A strand on a protein's surface poses a mixed chemical problem for a helical binder. Its nonpolar side chains shed water when covered, while its exposed backbone groups need hydrogen bonds, which a helix must supply mostly from side chains. Such a site is found on the target here, the bacterial UPF0235 protein KKG35_11820. All structures and binding effects described below are computed predictions, not measurements.

The target sequence is: MPYLSAGGDNAVLLEIYVQPKSSKNRVCGIHNRMLKIAITAPPVDGKANSQITAFLAKLFRVPKSAVTLVSGLQGRTKKVSVSGINLEQARAVLSTIL

The starting binder, a 70-residue miniprotein, is: SIEEKQEFLLNSKNASAYVRLVKMLFESGRRFSRGELERMVRARVPTASDRFVNIMVEVLLQIQRELAQQ

Predicted starting complex, target first:
């Protein structure tokens, strides 16, 4: 999983590619070695980013505050830190949906 | 570029300090001066070089600017 790495103690780092203005929020698969995520929000700053953090928090069953956009606030390619999980837990979640 | 500096920070041994400071920017609701951010970085990474501190502060200032535009 090239898009998934350790993010320090009890955290992971995700590299994602965001497809905005989709019909529903979902994991679409792999795009250019990144986790492709569809989001219903338009590509207007703040709205898409808020949906991304909420979607990932629900996916990994962590609080929304555990999900931090650490790179790519203005772009479709983003790096995201998810605290409260480790690599094994994150791989288990992603393996059930990919 | 900013993206290259962010990648450098995320691949460093101090990535967790970077993530914590980014989270603080999202949660605080205020803007911090360059001097305030530098003090915060130095407190969390006291052994870091001046160059490393300056890179992290530059990236944090850019994230803060981007958040203000939302």
């Amino acid at each position: 999983m090239p898009y998934l790495s350790a993010g320090g103690d009890n955290a992971v780092l995700l590299e994602i590619y965001v497809q905005p203005k989709s019909s529903k929020n979902r994991v679409c698969g792999i795009h250019n070695r990144m986790l492709k995520i569809a989001i219903t929000a338009p590509p207007v700053d703040g709205k898409a980013n808020s949906q991304i953090t909420a979607f990932l928090a629900k996916l990994f069953r962590v609080p929304k505050s555990a999900v931090t956009l650490v790179s790519g606030l203005q772009g479709r390619t983003k790096k995201v830190s998810v605290s409260g999980i480790n690599l094994e837990q994150a791989r288990a979640v992603l393996s059930t949906i990919l | 570029s900013i993206e290259e500096k962010q990648e450098f920070l995320l691949n460093s041994k101090n990535a967790s300090a970077y993530v914590r400071l980014v989270k603080m920017l999202f949660e605080s609701g205020r803007r911090f001066s360059r001097g305030e951010l530098e003090r915060m970085v130095r407190a969390r990474v006291p052994t870091a070089s001046d160059r490393f501190v300056n890179i992290m502060v530059e990236v944090l200032l850019q994230i803060q600017r981007e958040l203000a535009q939302q």

The binder's first, second and fourth helices face a target strand running from V67 to S71, parts of neighbouring strands, and a loop bearing L73 and Q74. Each variant is made from the working design, the best one so far, and is compared with it. Mutations always refer to the binder.

For the F26Q variant, binding to the target probably improves. F26, in the second helix, rests against target L73. Glutamine gives up that nonpolar contact and hydrogen-bonds to the backbone of target L69, while binder Q6 loses its bond to target S71. Satisfying an exposed backbone group appears to be worth more here than the ring's contact. F26Q enters the working design.

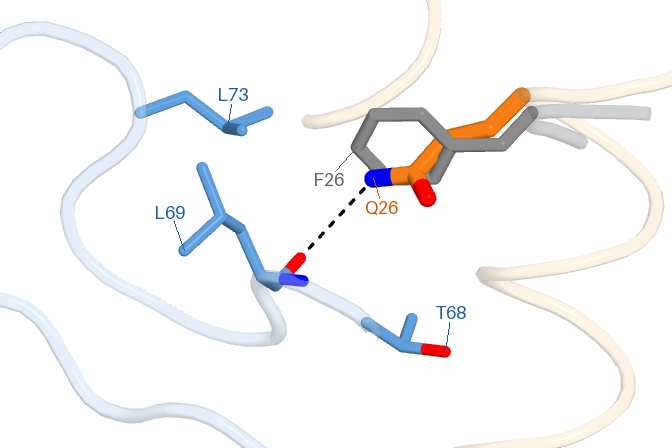
F26Q is shown near target T68, L69 and L73, with the old side chain gray, the new one orange and the target residues blue. Here and below, any dashes link polar atoms that lie close in one sampled model; the description keeps to bonds found in a majority of the models.

With V19L+Q69T in place, predicted binding is far weaker than for the working design, and the binder has no reliable placement. V19, in the second helix, lies against target V70 and S81, and Q69, in the fourth, hydrogen-bonds to target Q74. Leucine may crowd the first site, or threonine may fall short of the second, but their effects cannot be separated. Both are discarded.

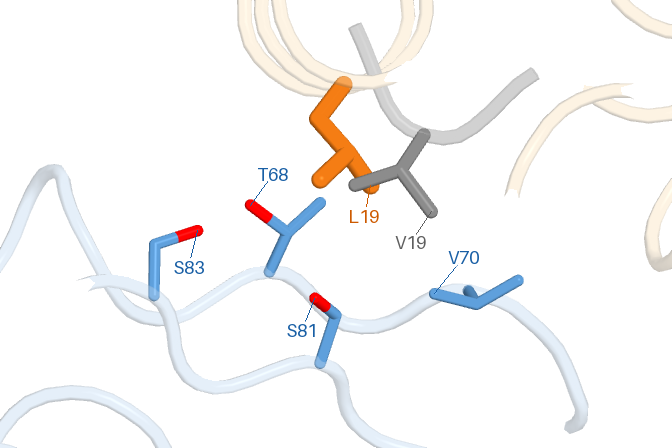
V19L is shown with target T68, V70, S81 and S83.

The Q6F variant is predicted to be a poorer binder. At this first-helix position, phenylalanine touches target S71 just as glutamine does. Elsewhere, binder V19 gains contact with target T68, and binder Q70 leaves target G46. A small polar serine probably offers an aromatic ring little nonpolar surface to bury. Q6 stays.

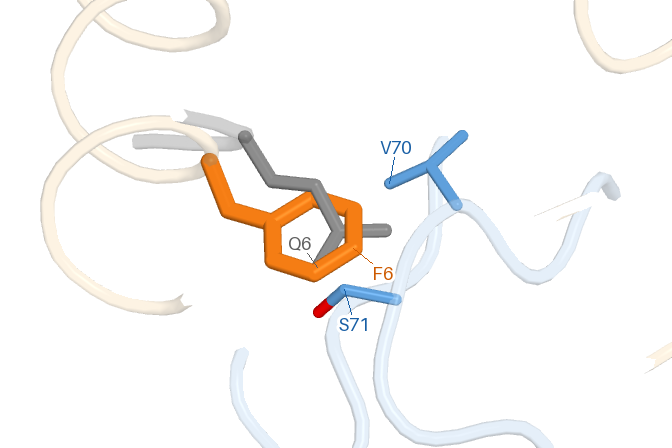
Q6F is shown with target V70 and S71.

In the Q70I variant, modelled recognition of the target is poorer. The binder's terminal glutamine lies against target G46, whereas isoleucine settles against target D45 and Q74. Binder E66 loses its contacts with target L73 and Q74, although binder V19 again reaches target T68. A hydrocarbon side chain seems ill matched to these polar neighbours, and it is not kept.

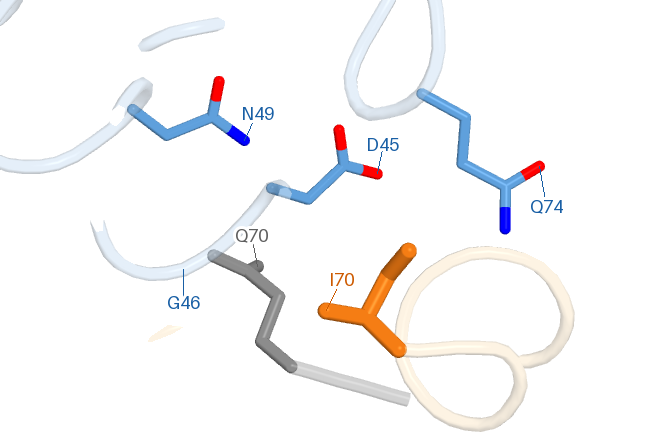
Q70I is shown with target D45, G46, N49 and Q74.

For the L10K variant, predicted binding deteriorates sharply, leaving the docking arrangement uncertain. L10 projects from the first helix onto target L13, V70 and K79. Lysine would bring a positive charge into a largely nonpolar patch, beside a target residue of like charge. Both the cost of removing its water and the repulsion could contribute. The leucine is retained.

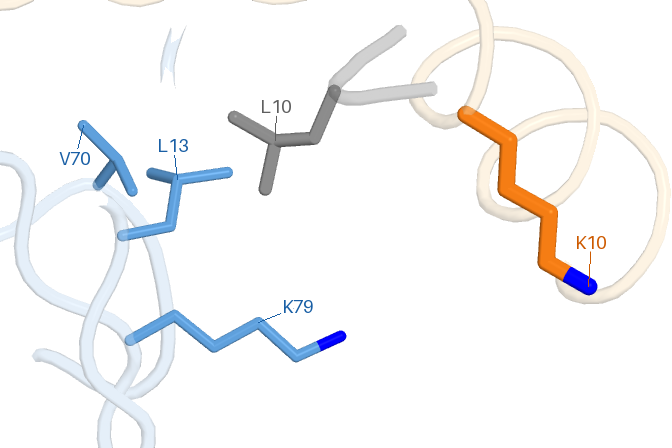
L10K, laid onto the earlier design's pose, is shown with target L13, V70 and K79.

With L10E+K23F in place, binding is expected to be much weaker, and again no dependable complex emerges. Glutamate might in principle pair with target K79, but it removes the leucine covering target L13 and V70. Phenylalanine, in the second helix, cannot make the hydrogen bond that K23 donates to the backbone of target S65. The result is consistent with position 10 disfavoring either charge, though K23F could also be responsible. Neither is adopted.

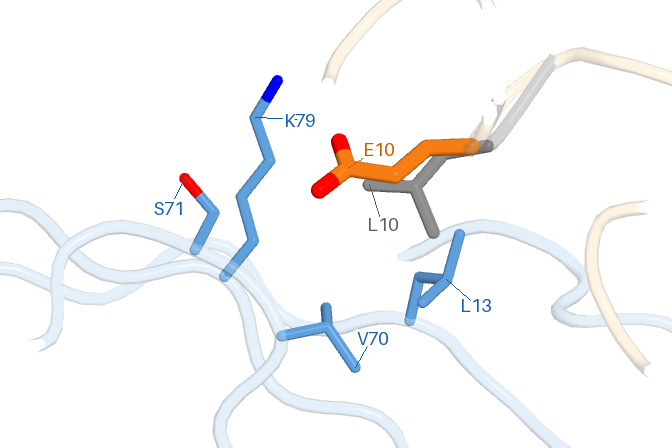
L10E, laid onto the earlier design's pose, is shown with target L13, V70, S71 and K79.

The Y18L+L67D variant ranks as a severely impaired binder in the prediction, with no well-defined bound position. Y18, in the second helix, hydrogen-bonds to the backbone of target V70, which a leucine side chain cannot do. L67, in the fourth, covers target L73, where aspartate would set a charge against hydrocarbon. Either change could account for the loss, and the pair is dropped.

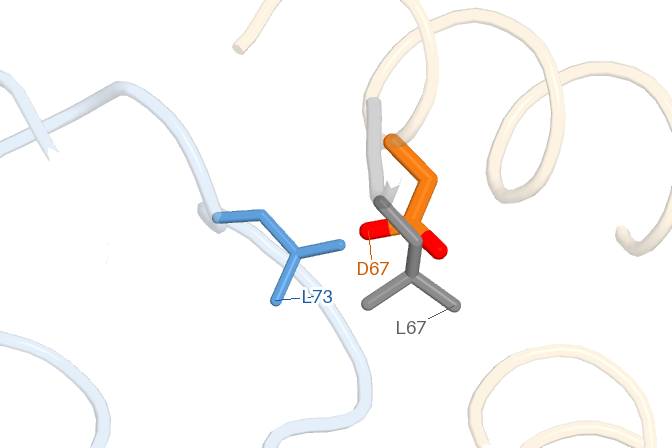
L67D is shown with target L73.

In the I63Y+Q69M variant, predicted recognition of the target is better. Both positions lie in the fourth helix. I63 only grazes target V70 and L73, but tyrosine presses against both and hydrogen-bonds to the backbone of target L69. Methionine replaces the hydrogen bond from Q69 to target Q74 with a packing contact. Binder Q70 gains a bond to target N49 and binder V19 meets target T68, while binder Q6 leaves target S71 and binder Q26 releases the L69 backbone.

Tyrosine thus takes over the backbone partner of Q26, with a ring that also covers nonpolar surface. This is an attractive explanation, but the gain belongs to the two mutations together, and both are carried forward.

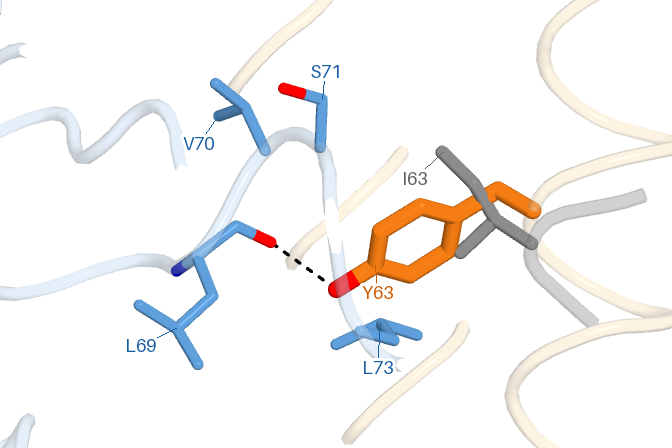
I63Y is shown with target L69, V70, S71 and L73.

For the Q70Y variant, binding probably deteriorates a great deal. Tyrosine preserves the hydrogen bond to target N49 and adds contact with target G46 and L73, and binder Q6 bonds to the backbone of target V70. Binder E66 loses its contact with target L73, perhaps displaced by the ring, but the contacts do not explain so large a decline. Q70 remains.

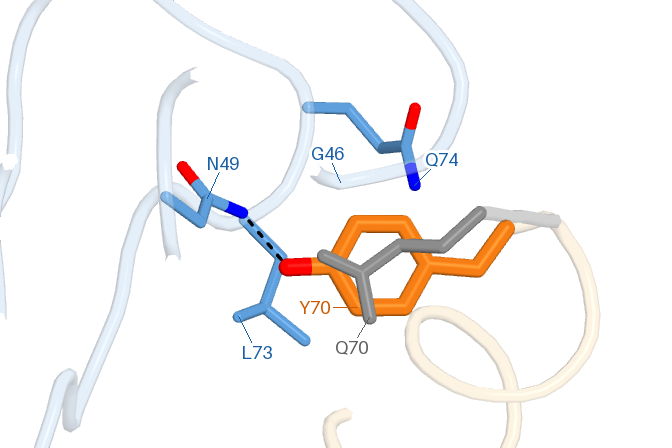
Q70Y is shown with target G46, N49, L73 and Q74.

With A15F in place, predicted binding is about the same as for the working design. A15, in the second helix, has no lasting contact with the target. Phenylalanine reaches target G7, and binder L10 picks up contact with target K79. There is evidently room for a ring, but filling it brings no clear benefit, so the mutation is set aside.

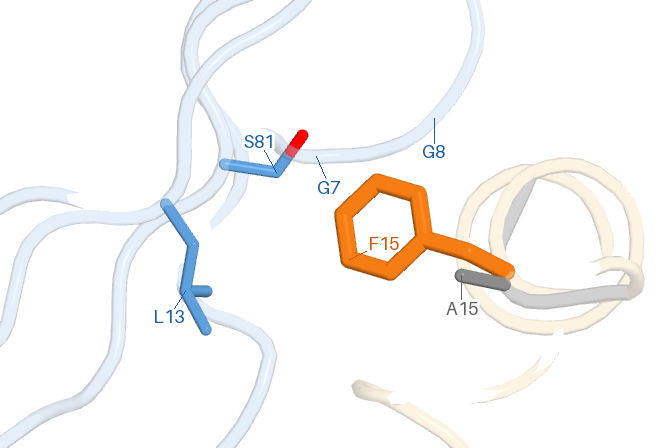
A15F is shown with target G7, G8, L13 and S81.

The R20K variant is computed to be an equivalent binder. Neither arginine nor lysine at this second-helix position engages the target steadily. The exchange conserves a positive charge away from the interface, which probably explains its neutrality. The working design keeps R20.

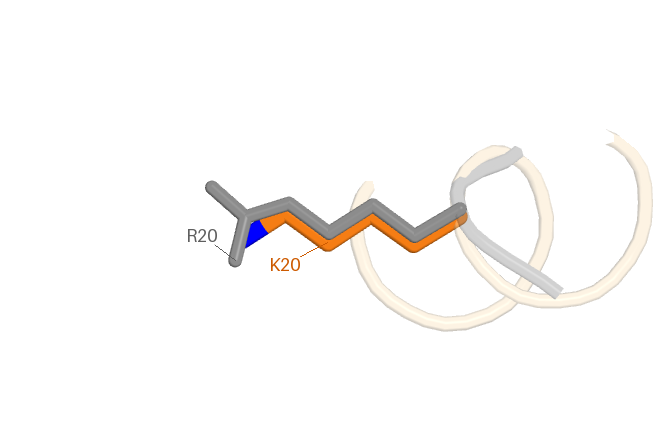
R20K is shown with no target residue close enough to be drawn.

In the Q26R variant, recognition is predicted to be poorer. With Y63 present, Q26 only brushes target T68 and L69, and arginine keeps just the faint contact with T68. A longer, charged side chain with no partner may be costly beside the strand, although such small contact changes leave the cause uncertain. Q26 is retained.

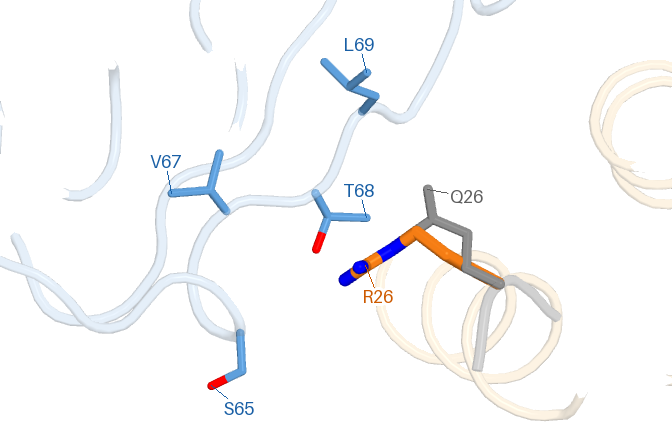
Q26R is shown with target S65, V67, T68 and L69.

For the V22L variant, binding probably improves. Both residues reach from the second helix to target V70, but leucine is longer and is generally better suited to a helix. Its neighbours adjust: binder V19 comes off target V70, and binder K23 moves its hydrogen bond from the backbone of target S65 to that of V67 while meeting target T68. Leucine plausibly fills the space over V70 more snugly, and it joins the working design.

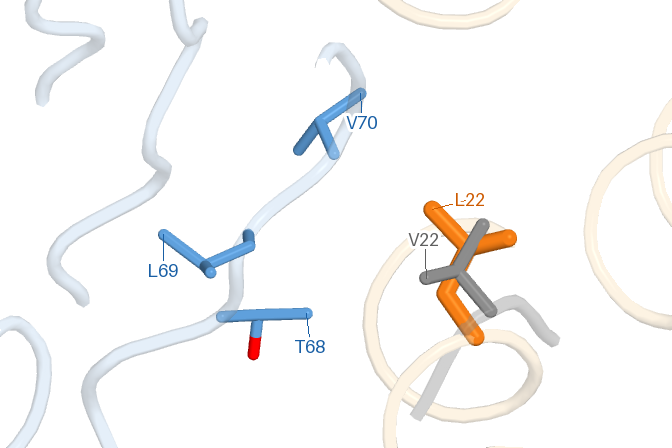
V22L is shown with target T68, L69 and V70.

With E7Q in place, expected binding is about the same. E7, in the first helix, forms a salt bridge with target K79, and glutamine converts this to a hydrogen bond. A polar partner appears to be sufficient, perhaps because water weakens the attraction between surface charges. E7 stays.

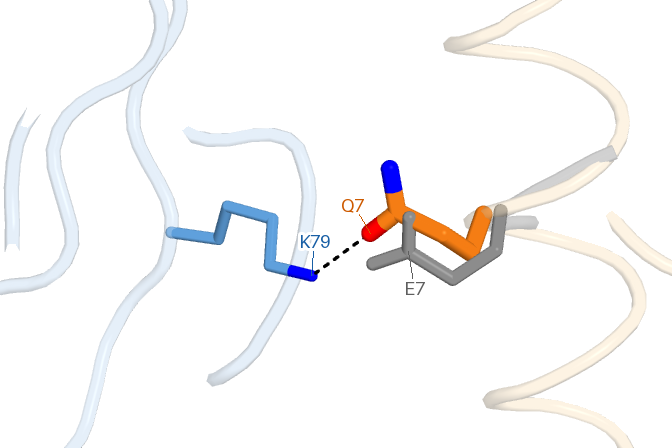
E7Q is shown with target K79.

The A15V variant is predicted to be an improved binder. Alanine by now just skims target G7, while valine makes firm contact with it. Binder K23 returns to the backbone of target S65, giving up target V67 and T68. Glycine has no side chain, so a compact nonpolar group can approach its backbone closely. Phenylalanine also reaches G7, without benefit, which suggests that fit matters more than bulk, although that comparison predates V22L. A15V is carried forward.

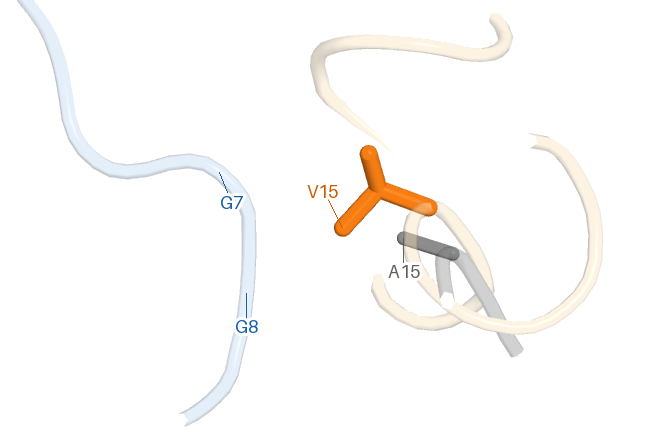
A15V is shown with target G7 and G8.

In the Y63R variant, modelled recognition is far poorer. Arginine bonds to the backbone of target V70 and lies against target S71, abandoning the tyrosine's bond to target L69 and its cover of V70 and L73. Binder E66, M69 and Q70 lose their interactions with target L73, Q74 and N49, respectively. Binder Q26 reclaims the L69 backbone, yet this does not compensate. Backbone bonding alone therefore seems insufficient, and the ring probably helps seat the fourth helix. Y63 is kept.

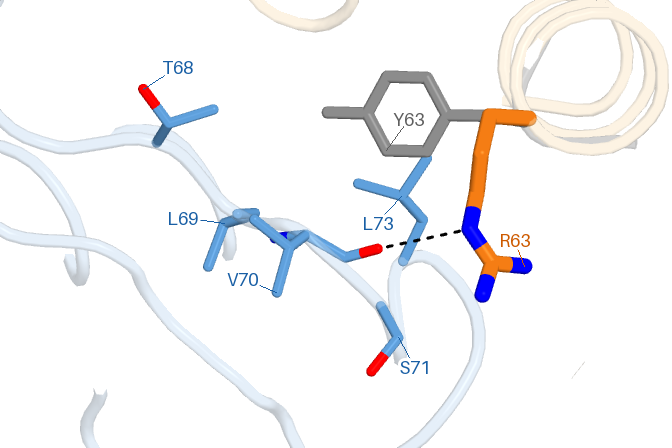
Y63R is shown with target T68, L69, V70, S71 and L73.

For the E7Q variant, now made with V15 present, predicted binding again persists essentially unchanged. The salt bridge to target K79 once more becomes a hydrogen bond, supporting the inference that the negative charge is dispensable. The mutation is not adopted.

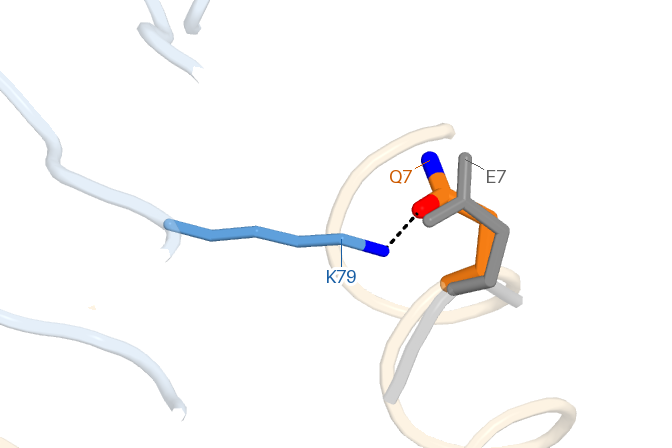
E7Q is shown with target K79.

The best design overall carries A15V+V22L+F26Q+I63Y+Q69M. It is predicted to bind far better than the starting design, with a confidently modelled interface.

Its sequence is: SIEEKQEFLLNSKNVSAYVRLLKMLQESGRRFSRGELERMVRARVPTASDRFVNIMVEVLLQYQRELAMQ

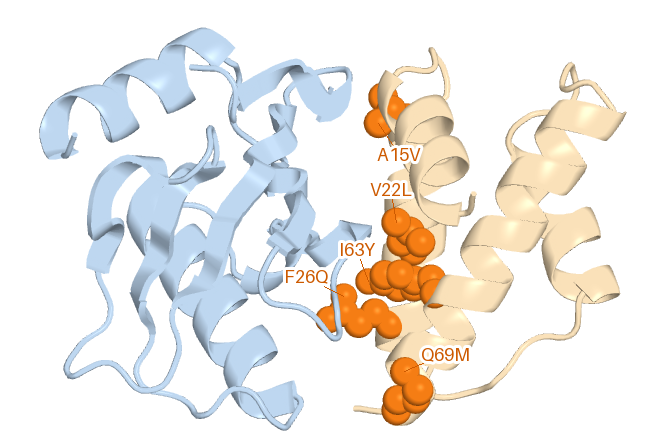
The whole final complex is shown with the target pale blue, the binder pale orange and the side chains that differ from the start as orange spheres.

For this target, the predictions favor nonpolar cover over L13, V70 and L73, supplied by binder L10, Y18, L22, Y63 and L67. Tyrosine at 63 suits the site especially well, combining that cover with a hydrogen bond to the target's L69 backbone. Leucine is preferred to valine at 22, and a compact valine at 15 fits against target G7. Binder V19 lies on target T68 and S81 and binder M69 on target Q74, though neither position is tested alone.

Around this core, the predictions favor polar side chains: lysine at 23 for the target's S65 backbone, glutamine at 70 for target N49, glutamine at 6 and 26, and either glutamate or glutamine at 7 for target K79. They disfavor lysine at 10, arginine at 26 or 63, phenylalanine at 6, and isoleucine or tyrosine at 70. Acidic residues at 10 and 67 are also suspect, on the weaker evidence of paired mutations.